# Substitutions in an antibody Fv modelled against CopZ

The target was the copper chaperone CopZ from an unclassified Massilia, possibly a single domain of it: MIHHSLQLASVLDVAGVIKVMDALRAVPGVDAVEAVSGERVVEVRFDQNRTSPQELGTVLARSGYPQQATRHAGGSCCGGCGG

The starting Fv, numbered sequentially along each chain, was: VH: QVQLVQSGAEVKKPGSSVKVSCRASGGFDSDDGISWVRQAPGQGLEWMGGILDIDGTAHYAQKFQGRVTITADASTSTAYMELSSLRSEDTAVYYCARVVSYNRPGSGKNAYLIDYWGQGTLVTVSS VL: AIRMTQSPSSVSASVGDRVTITCRASQSIYNFLAWYQQKPGKAPKLLIYSASRLASGVPSRFSGSGSGTDFTLTISSLQPEDFATYYCQQNYDLPLTFGPGTKVDIK

In silico complex, binder last:
Amino acid sequence: MIHHSLQLASVLDVAGVIKVMDALRAVPGVDAVEAVSGERVVEVRFDQNRTSPQELGTVLARSGYPQQATRHAGGSCCGGCGG
Amino acid sequence: QVQLVQSGAEVKKPGSSVKVSCRASGGFDSDDGISWVRQAPGQGLEWMGGILDIDGTAHYAQKFQGRVTITADASTSTAYMELSSLRSEDTAVYYCARVVSYNRPGSGKNAYLIDYWGQGTLVTVSS
Amino acid sequence: AIRMTQSPSSVSASVGDRVTITCRASQSIYNFLAWYQQKPGKAPKLLIYSASRLASGVPSRFSGSGSGTDFTLTISSLQPEDFATYYCQQNYDLPLTFGPGTKVDIK
């Protein structure tokens, strides 16, 4: 079992907590989900043989709760776009 | 933040109908539901029904089945509750409330949380 | 329909007191239980959802516990603004049903 923190782009309200927990609990391999209204972090415990942080992030984005974008250090928009 | 704004107070005669409106001033998410709850003077809260899921199906408490009609107009972000054949015991404050639906594990059914309430609409039924 | 009961029906307490309100469901509702606060002349306000989770902006002196059929709302140190009626509500199955309410008076 892996414990992982997902950082969302937006702060959760009560509806957001419910929707996020429902969406993640539906993923096979997820054992526990914790979220708090007023915060943007979601804690999840899952079986690494059944799912991954990438799959969980995709499920959240599909549910309307995308994670914060990760930016490369020192990169500009143009520097990142070409590959 | 969502705000639910309801139509104003009404005085009605027995046997007539009332239609209360509820507008979401911040708009609705496409999968938000709406419920209607009433409270007679000095009494508790009583769920009447709602449009609880994205499919737009209305659900009604058995007590009100046949007398209440709940509808929604997505283009105006407004829900309506119409109660017919009014009686004096229908005197109450009528609240609309936003509903969040989510899956009940292991059942294939949804659970429904009321998370925000409108200000209430007093309907008085008297001769 | 799932029947909800509450105890006590009313309580008078002093500022600073610990107040405990209980709620019982006629069948297991797991943790699908919410608590609402209603002040006179106002709409109810969500305090607790999923039995124990605080809604946004609710003071930490409020807490909820329980699962299955028995649930508790606790106010650890009663404040003057806590004068209100408190309702439990199951959201496990339709029709949604509320407890009869507990009136908390400050003395």
């Amino acid at each position: 079992m892996i414990h992982h923190s997902l950082q969302l782009a937006s702060v959760l309200d009560v509806a957001g907590v419910i929707k996020v927990m429902d969406a993640l609990r539906a993923v096979p391999g997820v054992d526990a989900v914790e979220a708090v209204s007023g915060e943007r972090v979601v804690e999840v415990r899952f079986d690494q043989n059944r799912t991954s942080p990438q799959e969980l992030g995709t499920v959240l984005a599909r549910s309307g709760y995308p994670q914060q974008a990760t930016r490369h250090a020192g990169g500009s928009c143009c520097g990142g776009c070409g590959g | 933040q969502v705000q639910l704004v309801q139509s104003g107070a009404e005085v009605k005669k027995p046997g007539s109908s009332v239609k209360v409106s509820c507008r979401a001033s911040g708009g609705f998410d496409s999968d938000d539901g709406i419920s209607w709850v009433r409270q007679a003077p000095g009494q508790g809260l009583e769920w009447m029904g709602g449009i609880l899921d994205i499919d737009g199906t209305a659900h009604y408490a058995q007590k009100f089945q046949g007398r209440v009609t709940i509808t929604a107009d997505a283009s105006t972000s407004t829900a309506y509750m119409e109660l017919s054949s009014l009686r004096s015991e229908d005197t109450a404050v009528y609240y609309c409330a936003r509903v969040v639906s989510y899956n009940r594990p292991g059942s294939g059914k949804n659970a429904y949380l009321i998370d925000y309430w409108g200000q209430g609409t007093l309907v008085t039924v008297s001769s | 329909a799932i029947r909800m009961t509450q105890s006590p029906s009313s309580v008078s307490a002093s500022v600073g007191d610990r107040v405990t309100i209980t709620c019982r469901a006629s069948q297991s509702i797991y943790n699908f239980l919410a608590w609402y606060q209603q002040k006179p002349g106002k709409a109810p306000k969500l305090l607790i959802y999923s039995a124990s989770r605080l809604a946004s902006g609710v003071p930490s002196r409020f807490s909820g516990s329980g699962s299955g059929t028995d649930f508790t709302l606790t106010i650890s140190s009663l404040q003057p603004e806590d004068f209100a009626t408190y309702y439990c509500q199951q959201n496990y199955d339709l029709p949604l049903t509320f407890g009869p309410g507990t009136k908390v008076d400050i003395k």

All structures and binding effects described here came from computation, and none was measured at the bench.

## Round 1: VH isoleucine 54 to serine, VL tyrosine 49 to phenylalanine

We began by changing VH isoleucine 54, in CDR-H2, to serine and VL tyrosine 49, in the framework, to phenylalanine. The starting Fv had no reliable placement on the target, so neither old residue had known partners.

Predicted binding was stronger, and the pair became the parent sequence. VL Phe49 lay against the target's helical Val14, Val17 and Ile18, while VH Ser54 made no lasting contact. A ring without a hydroxyl plausibly suited that greasy patch, although the two substitutions were never tested apart.

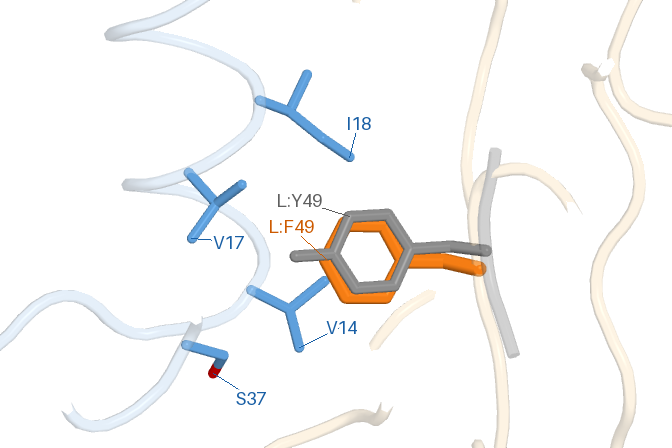
VL tyrosine 49 to phenylalanine, with the old side chain in gray, the new one in orange, and target Val14, Val17, Ile18 and Ser37 in blue. Only one of the repeated predictions is pictured each time, with dashes for its possible hydrogen bonds; the description keeps to bonds found in a majority of the models.

## Round 2: VH leucine 113 to valine

Next, VH leucine 113, a CDR-H3 residue resting on target Ile18, went to valine.

This was predicted to be deleterious, so we kept the parent sequence. The complex could no longer be placed with confidence. Valine is shorter and branches closer to the backbone, which may have fitted poorly in this version of the loop.

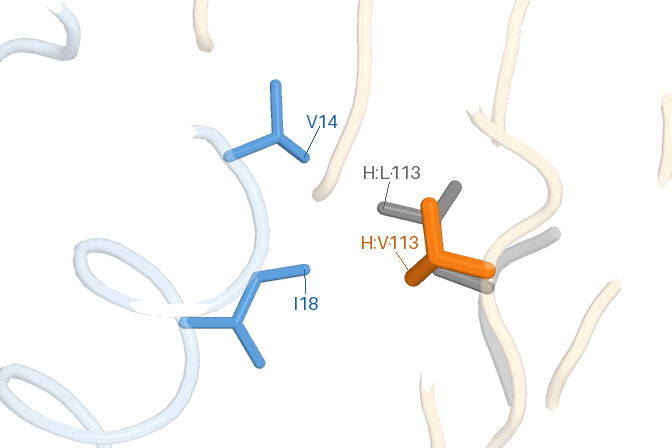
VH leucine 113 to valine, near target Val14 and Ile18.

## Round 3: VH valine 100 to asparagine

Also in CDR-H3, VH Val100 sat against target Ala15. Here the substitution was valine 100 to asparagine.

Predicted binding was much weaker, and valine stayed. No dependable pose emerged. An amide needs hydrogen-bond partners, and the methyl group of the target's alanine probably offered nothing to repay the loss of water.

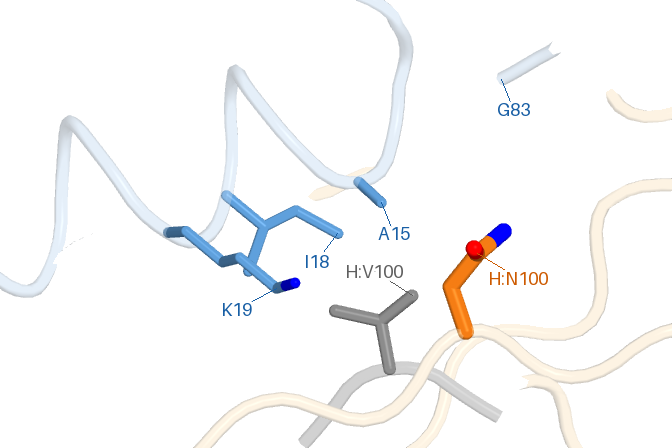
VH valine 100 to asparagine, with target Ala15, Ile18, Lys19 and Gly83.

## Round 4: VH proline 105 to isoleucine, VH aspartate 115 to alanine

Two CDR-H3 substitutions came together: VH proline 105 to isoleucine and VH aspartate 115 to alanine. The proline had no consistent target partner, and the aspartate only grazed the target's Val14 and Ala15.

By the score, the variant was far inferior, and we discarded it. Its placement was uncertain, and those slight contacts did not explain the drop. Either residue might have been shaping the loop, since proline restricts the backbone and an aspartate often anchors the base of CDR-H3.

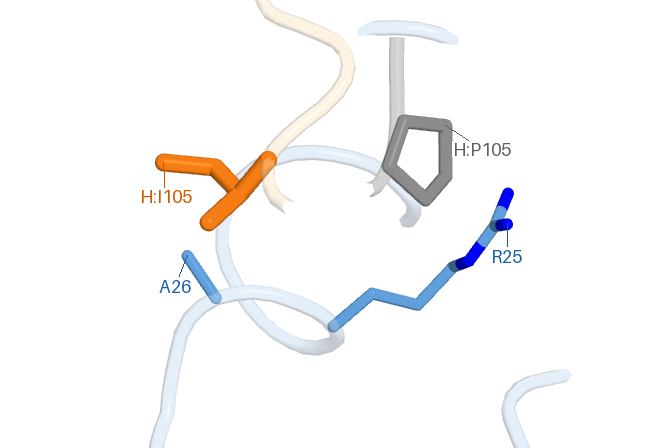
VH proline 105 to isoleucine, overlaid on the parent's pose, with target Arg25 and Ala26.

## Round 5: VH valine 100 to isoleucine, VL leucine 54 to alanine

We then combined VH valine 100 to isoleucine with VL leucine 54 to alanine. The valine contacted target Ala15, and the leucine, in CDR-L2, brushed the target's loop residue Ser37.

The pair was predicted to be neutral and was not carried forward. VH Ile100 reached target Val14, Ala15 and Ile18, and VL Ala54 still brushed Ser37, but VL Ser56 lost its hydrogen bonding to that serine. Position 100 appeared to tolerate a larger hydrophobic group, though a gain there and a loss in VL could have cancelled.

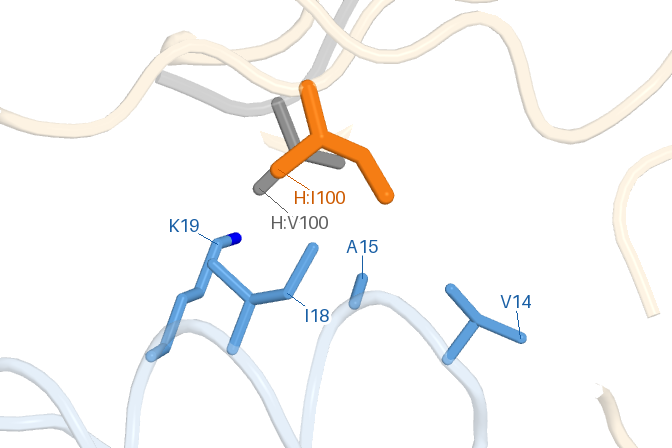
VH valine 100 to isoleucine, beside target Val14, Ala15, Ile18 and Lys19.

## Round 6: VH tyrosine 102 to leucine

VH Tyr102, in CDR-H3, leaned on target Ile18. This round changed tyrosine 102 to leucine.

The substitution was expected to enhance affinity, and it entered the parent sequence. Leucine kept the Ile18 contact, and neighbouring VH Asn103 now settled against target Asp22. A smaller, aliphatic side chain may have let the loop approach the helix more closely.

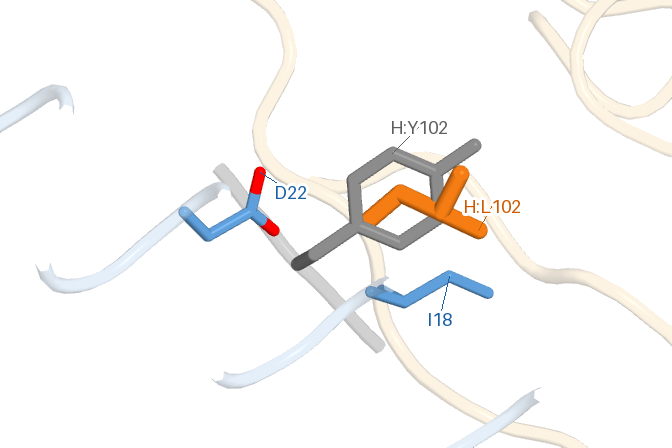
VH tyrosine 102 to leucine, with target Ile18 and Asp22.

## Round 7: VH serine 101 to aspartate, VH leucine 113 to isoleucine

In CDR-H3 again, VH serine 101 went to aspartate and VH leucine 113 to isoleucine. The serine had lightly touched target Ile18 and Asp22, and the leucine had rested on Ile18.

Together they were expected to reduce affinity sharply, so neither was retained. The model found no convincing arrangement of the complex. A new carboxylate near target Asp22 could have been repelled, but isoleucine's different branching might also have contributed.

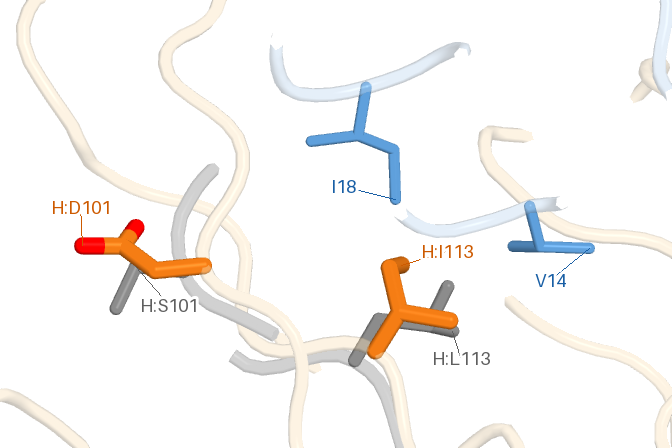
VH leucine 113 to isoleucine and serine 101 to aspartate, overlaid on the parent's pose, with target Val14 and Ile18.

## Round 8: VH leucine 113 to valine, alongside VH Leu102

We revisited VH leucine 113 to valine, now with leucine at VH 102. In this parent sequence, Leu113 still contacted target Ile18.

The prediction was strongly deleterious, and Leu113 remained. Yet valine also met Ile18, and VH Asp115 gained contact with target Val14. The contacts therefore gave no explanation for the loss.

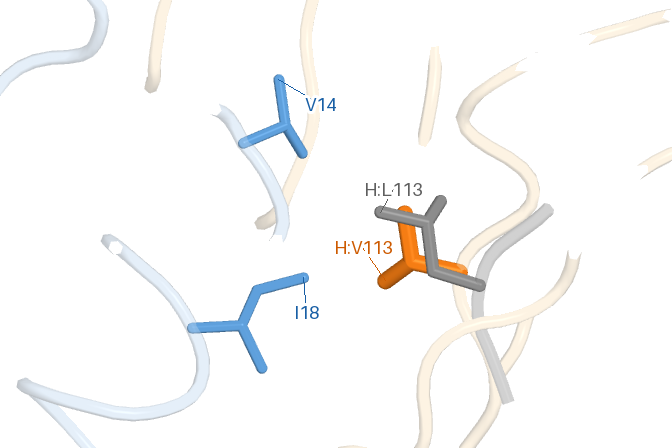
VH leucine 113 to valine in the Leu102 background, near target Val14 and Ile18.

## Round 9: VL phenylalanine 49 to leucine

Over in the VL framework, Phe49 covered target Val14, Val17 and Ile18. We tried phenylalanine 49 to leucine.

Predicted binding became far weaker, and the phenylalanine was kept. The variant lacked a trustworthy pose. Hydrophobicity alone seemed insufficient, perhaps because the patch needed the breadth of a flat ring.

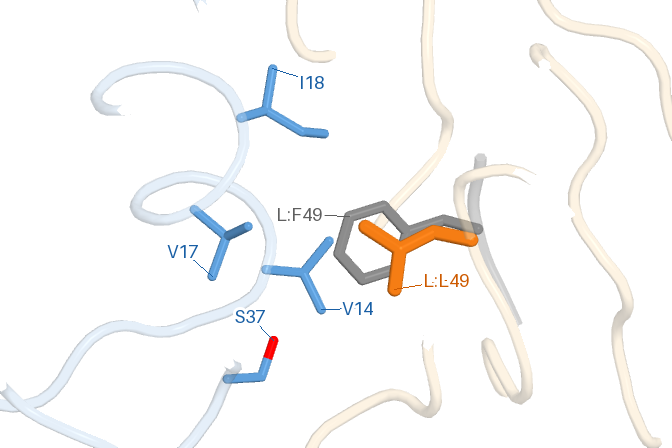
VL phenylalanine 49 to leucine, overlaid on the parent's pose, with target Val14, Val17, Ile18 and Ser37.

## Round 10: VL serine 56 to leucine

VL Ser56, in CDR-L2, skimmed the target's Leu12, Asp13, Val14, Ser37 and Gly38. The substitution was serine 56 to leucine.

This design was superior by the score and became the parent sequence. Leucine nestled against target Asp13 and Ser37, and VL Leu54 gained a backbone hydrogen bond to Ser37. The larger side chain probably filled space between the target's loops, turning glancing contacts into firmer ones.

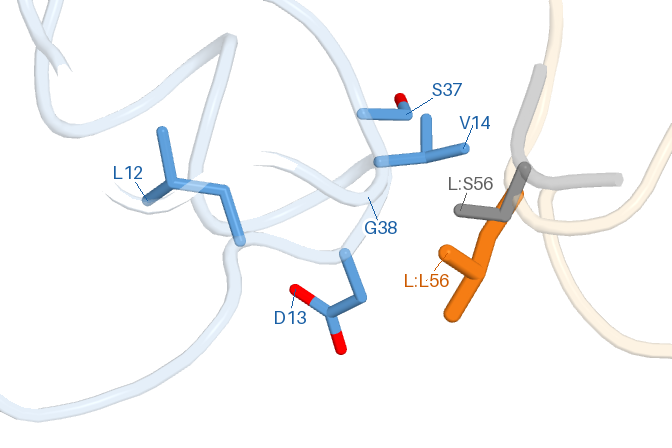
VL serine 56 to leucine, among target Leu12, Asp13, Val14, Ser37 and Gly38.

## Round 11: VH asparagine 103 to lysine, VL alanine 55 to threonine

This round paired VH asparagine 103 to lysine with VL alanine 55 to threonine. The asparagine lay against target Asp22 and hydrogen-bonded to it through the backbone. The alanine, in CDR-L2, made faint contact with target Val14 and Ser37.

A large reduction in affinity was expected, and both were dropped. VH Lys103 preserved the Asp22 interactions without adding a salt bridge, while VL Thr55 pressed on Val14. The backbone hydrogen bond to Ser37 shifted from VL Leu54 to VL Leu56, which lost its contact with target Asp13. Threonine may have displaced CDR-L2, but we could not separate its effect from the lysine's.

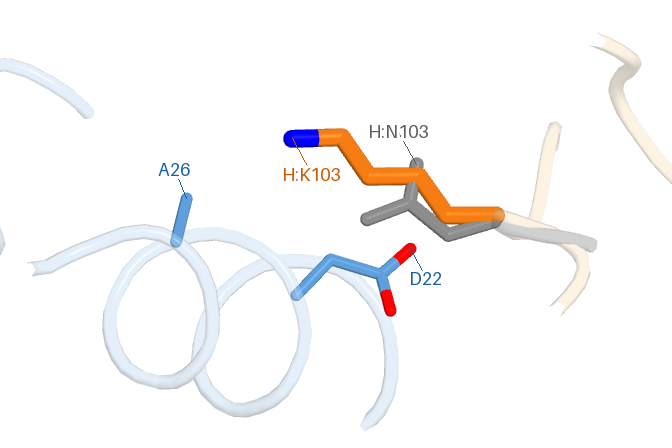
VH asparagine 103 to lysine, with target Asp22 and Ala26.

## Round 12: VH leucine 102 to methionine, VH leucine 113 to alanine

Both VH Leu102 and VH Leu113 bore on target Ile18. We changed leucine 102 to methionine and leucine 113 to alanine.

The combination was predicted to be beneficial, giving a new parent sequence. Methionine held on to Ile18, alanine hardly reached it, and VH Val100 gained contact with target Lys19. A flexible side chain with a smaller companion may have let the loop reseat on the helix, though neither substitution could take the credit alone.

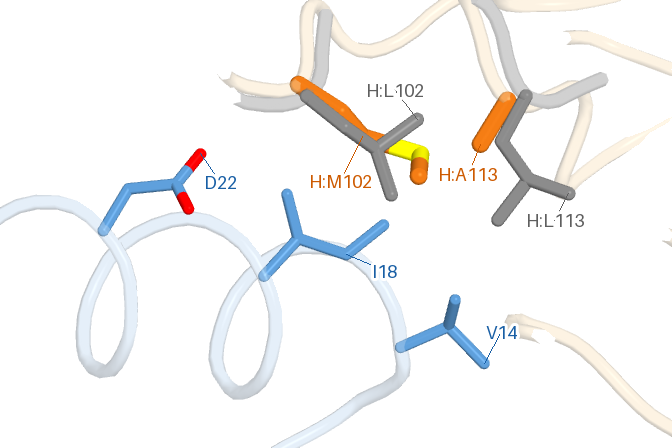
VH leucine 102 to methionine and leucine 113 to alanine, with target Val14, Ile18 and Asp22.

## Round 13: VL phenylalanine 49 to alanine

We returned to the ring spanning target Val14, Val17 and Ile18, with VL phenylalanine 49 to alanine.

The result was markedly inferior by the score, and the parent sequence stood. Alanine reached only Val14. VH Asp115 came away from that valine, and VL Leu56 from target Ser37. VH Tyr116 gained a hydrogen bond to target Asp13, but VH Arg98 approached the similarly charged target Lys19. Removing the ring apparently uncovered the hydrophobic patch and shifted the wider interface.

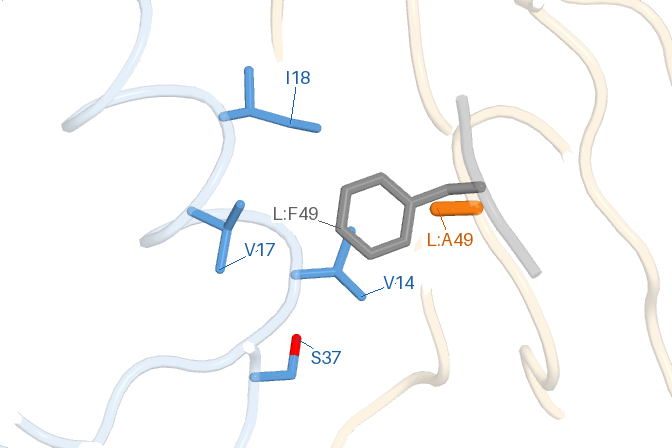
VL phenylalanine 49 to alanine, facing target Val14, Val17, Ile18 and Ser37.

## Round 14: VH alanine 113 to valine

VH Ala113 made only marginal contact with target Ile18. Here we tested alanine 113 to valine.

Predicted binding was essentially unchanged, so alanine stayed. Valine restored close contact with Ile18 for no evident benefit. It had scored below leucine twice but now matched alanine beside VH Met102, suggesting that this position's preferences depended on its surroundings.

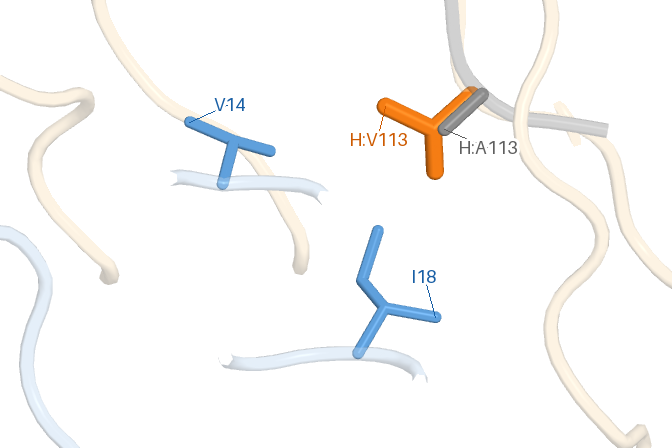
VH alanine 113 to valine, near target Val14 and Ile18.

## Round 15: VH valine 100 to serine, VH asparagine 103 to threonine

VH Val100 now contacted target Ala15, Ile18 and Lys19, and VH Asn103 still engaged Asp22. The substitutions were valine 100 to serine and asparagine 103 to threonine.

They were predicted to be highly deleterious and were set aside. No reliable pose remained. A polar residue at VH 100 probably weakened nonpolar packing, as in round 3, although threonine could have shared the blame.

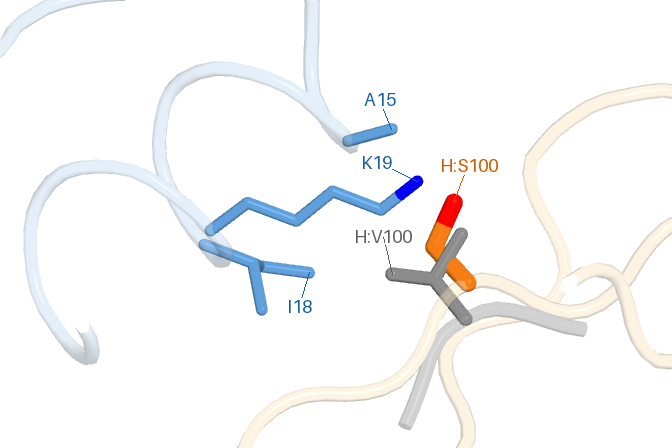
VH valine 100 to serine, overlaid on the parent's pose, with target Ala15, Ile18 and Lys19.

## The resulting Fv and the preferences of CopZ

The best design came from round 12 and carried VH Ser54, Met102 and Ala113 with VL Phe49 and Leu56. Its interface was modelled with confidence, and its predicted binding was far stronger than at the start.

Its sequence was: VH: QVQLVQSGAEVKKPGSSVKVSCRASGGFDSDDGISWVRQAPGQGLEWMGGILDSDGTAHYAQKFQGRVTITADASTSTAYMELSSLRSEDTAVYYCARVVSMNRPGSGKNAYAIDYWGQGTLVTVSS VL: AIRMTQSPSSVSASVGDRVTITCRASQSIYNFLAWYQQKPGKAPKLLIFSASRLALGVPSRFSGSGSGTDFTLTISSLQPEDFATYYCQQNYDLPLTFGPGTKVDIK

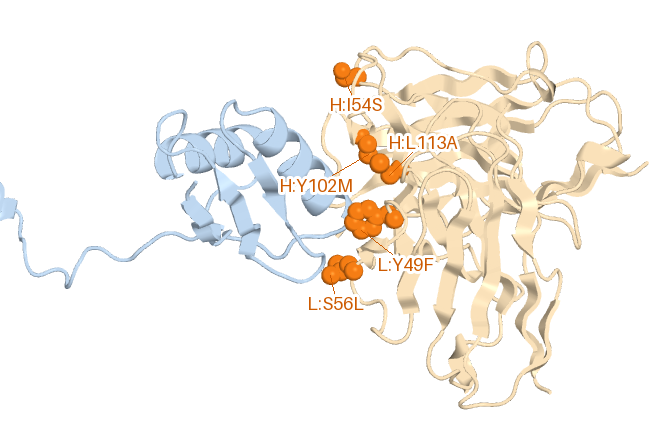
The whole final complex, with the target in pale blue, the Fv in pale orange and side chains differing from the start as orange spheres.

Above all, the predictions favored nonpolar cover for the target helix bearing Val14, Ala15, Val17 and Ile18. That meant phenylalanine at VL 49, a branched hydrophobic residue at VH 100, and leucine or methionine at VH 102, with VL Leu46 and VH Asp115 also against Val14. Beside VH Met102, either alanine or valine served at VH 113.

Around that core, VL Leu56 was favored against target Asp13 and Ser37. Modelled backbone hydrogen bonds joined VL Leu54 to target Ser37 and VH Asn103 to target Asp22. VH Asp29 and Asp32 formed salt bridges with target Lys19. VL Arg53 paired with target Glu34, lay on Met21 and hydrogen-bonded to the Ala35 backbone, despite the like charge of nearby Arg25. These charged Fv residues were never varied, so their importance remained untested.

The predictions argued against shrinking VL Phe49 or making VH 100 polar. Paired substitutions also suggested caution with an acid at VH 101, extra bulk at VL 55, and replacement of VH Asn103, Pro105 or Asp115.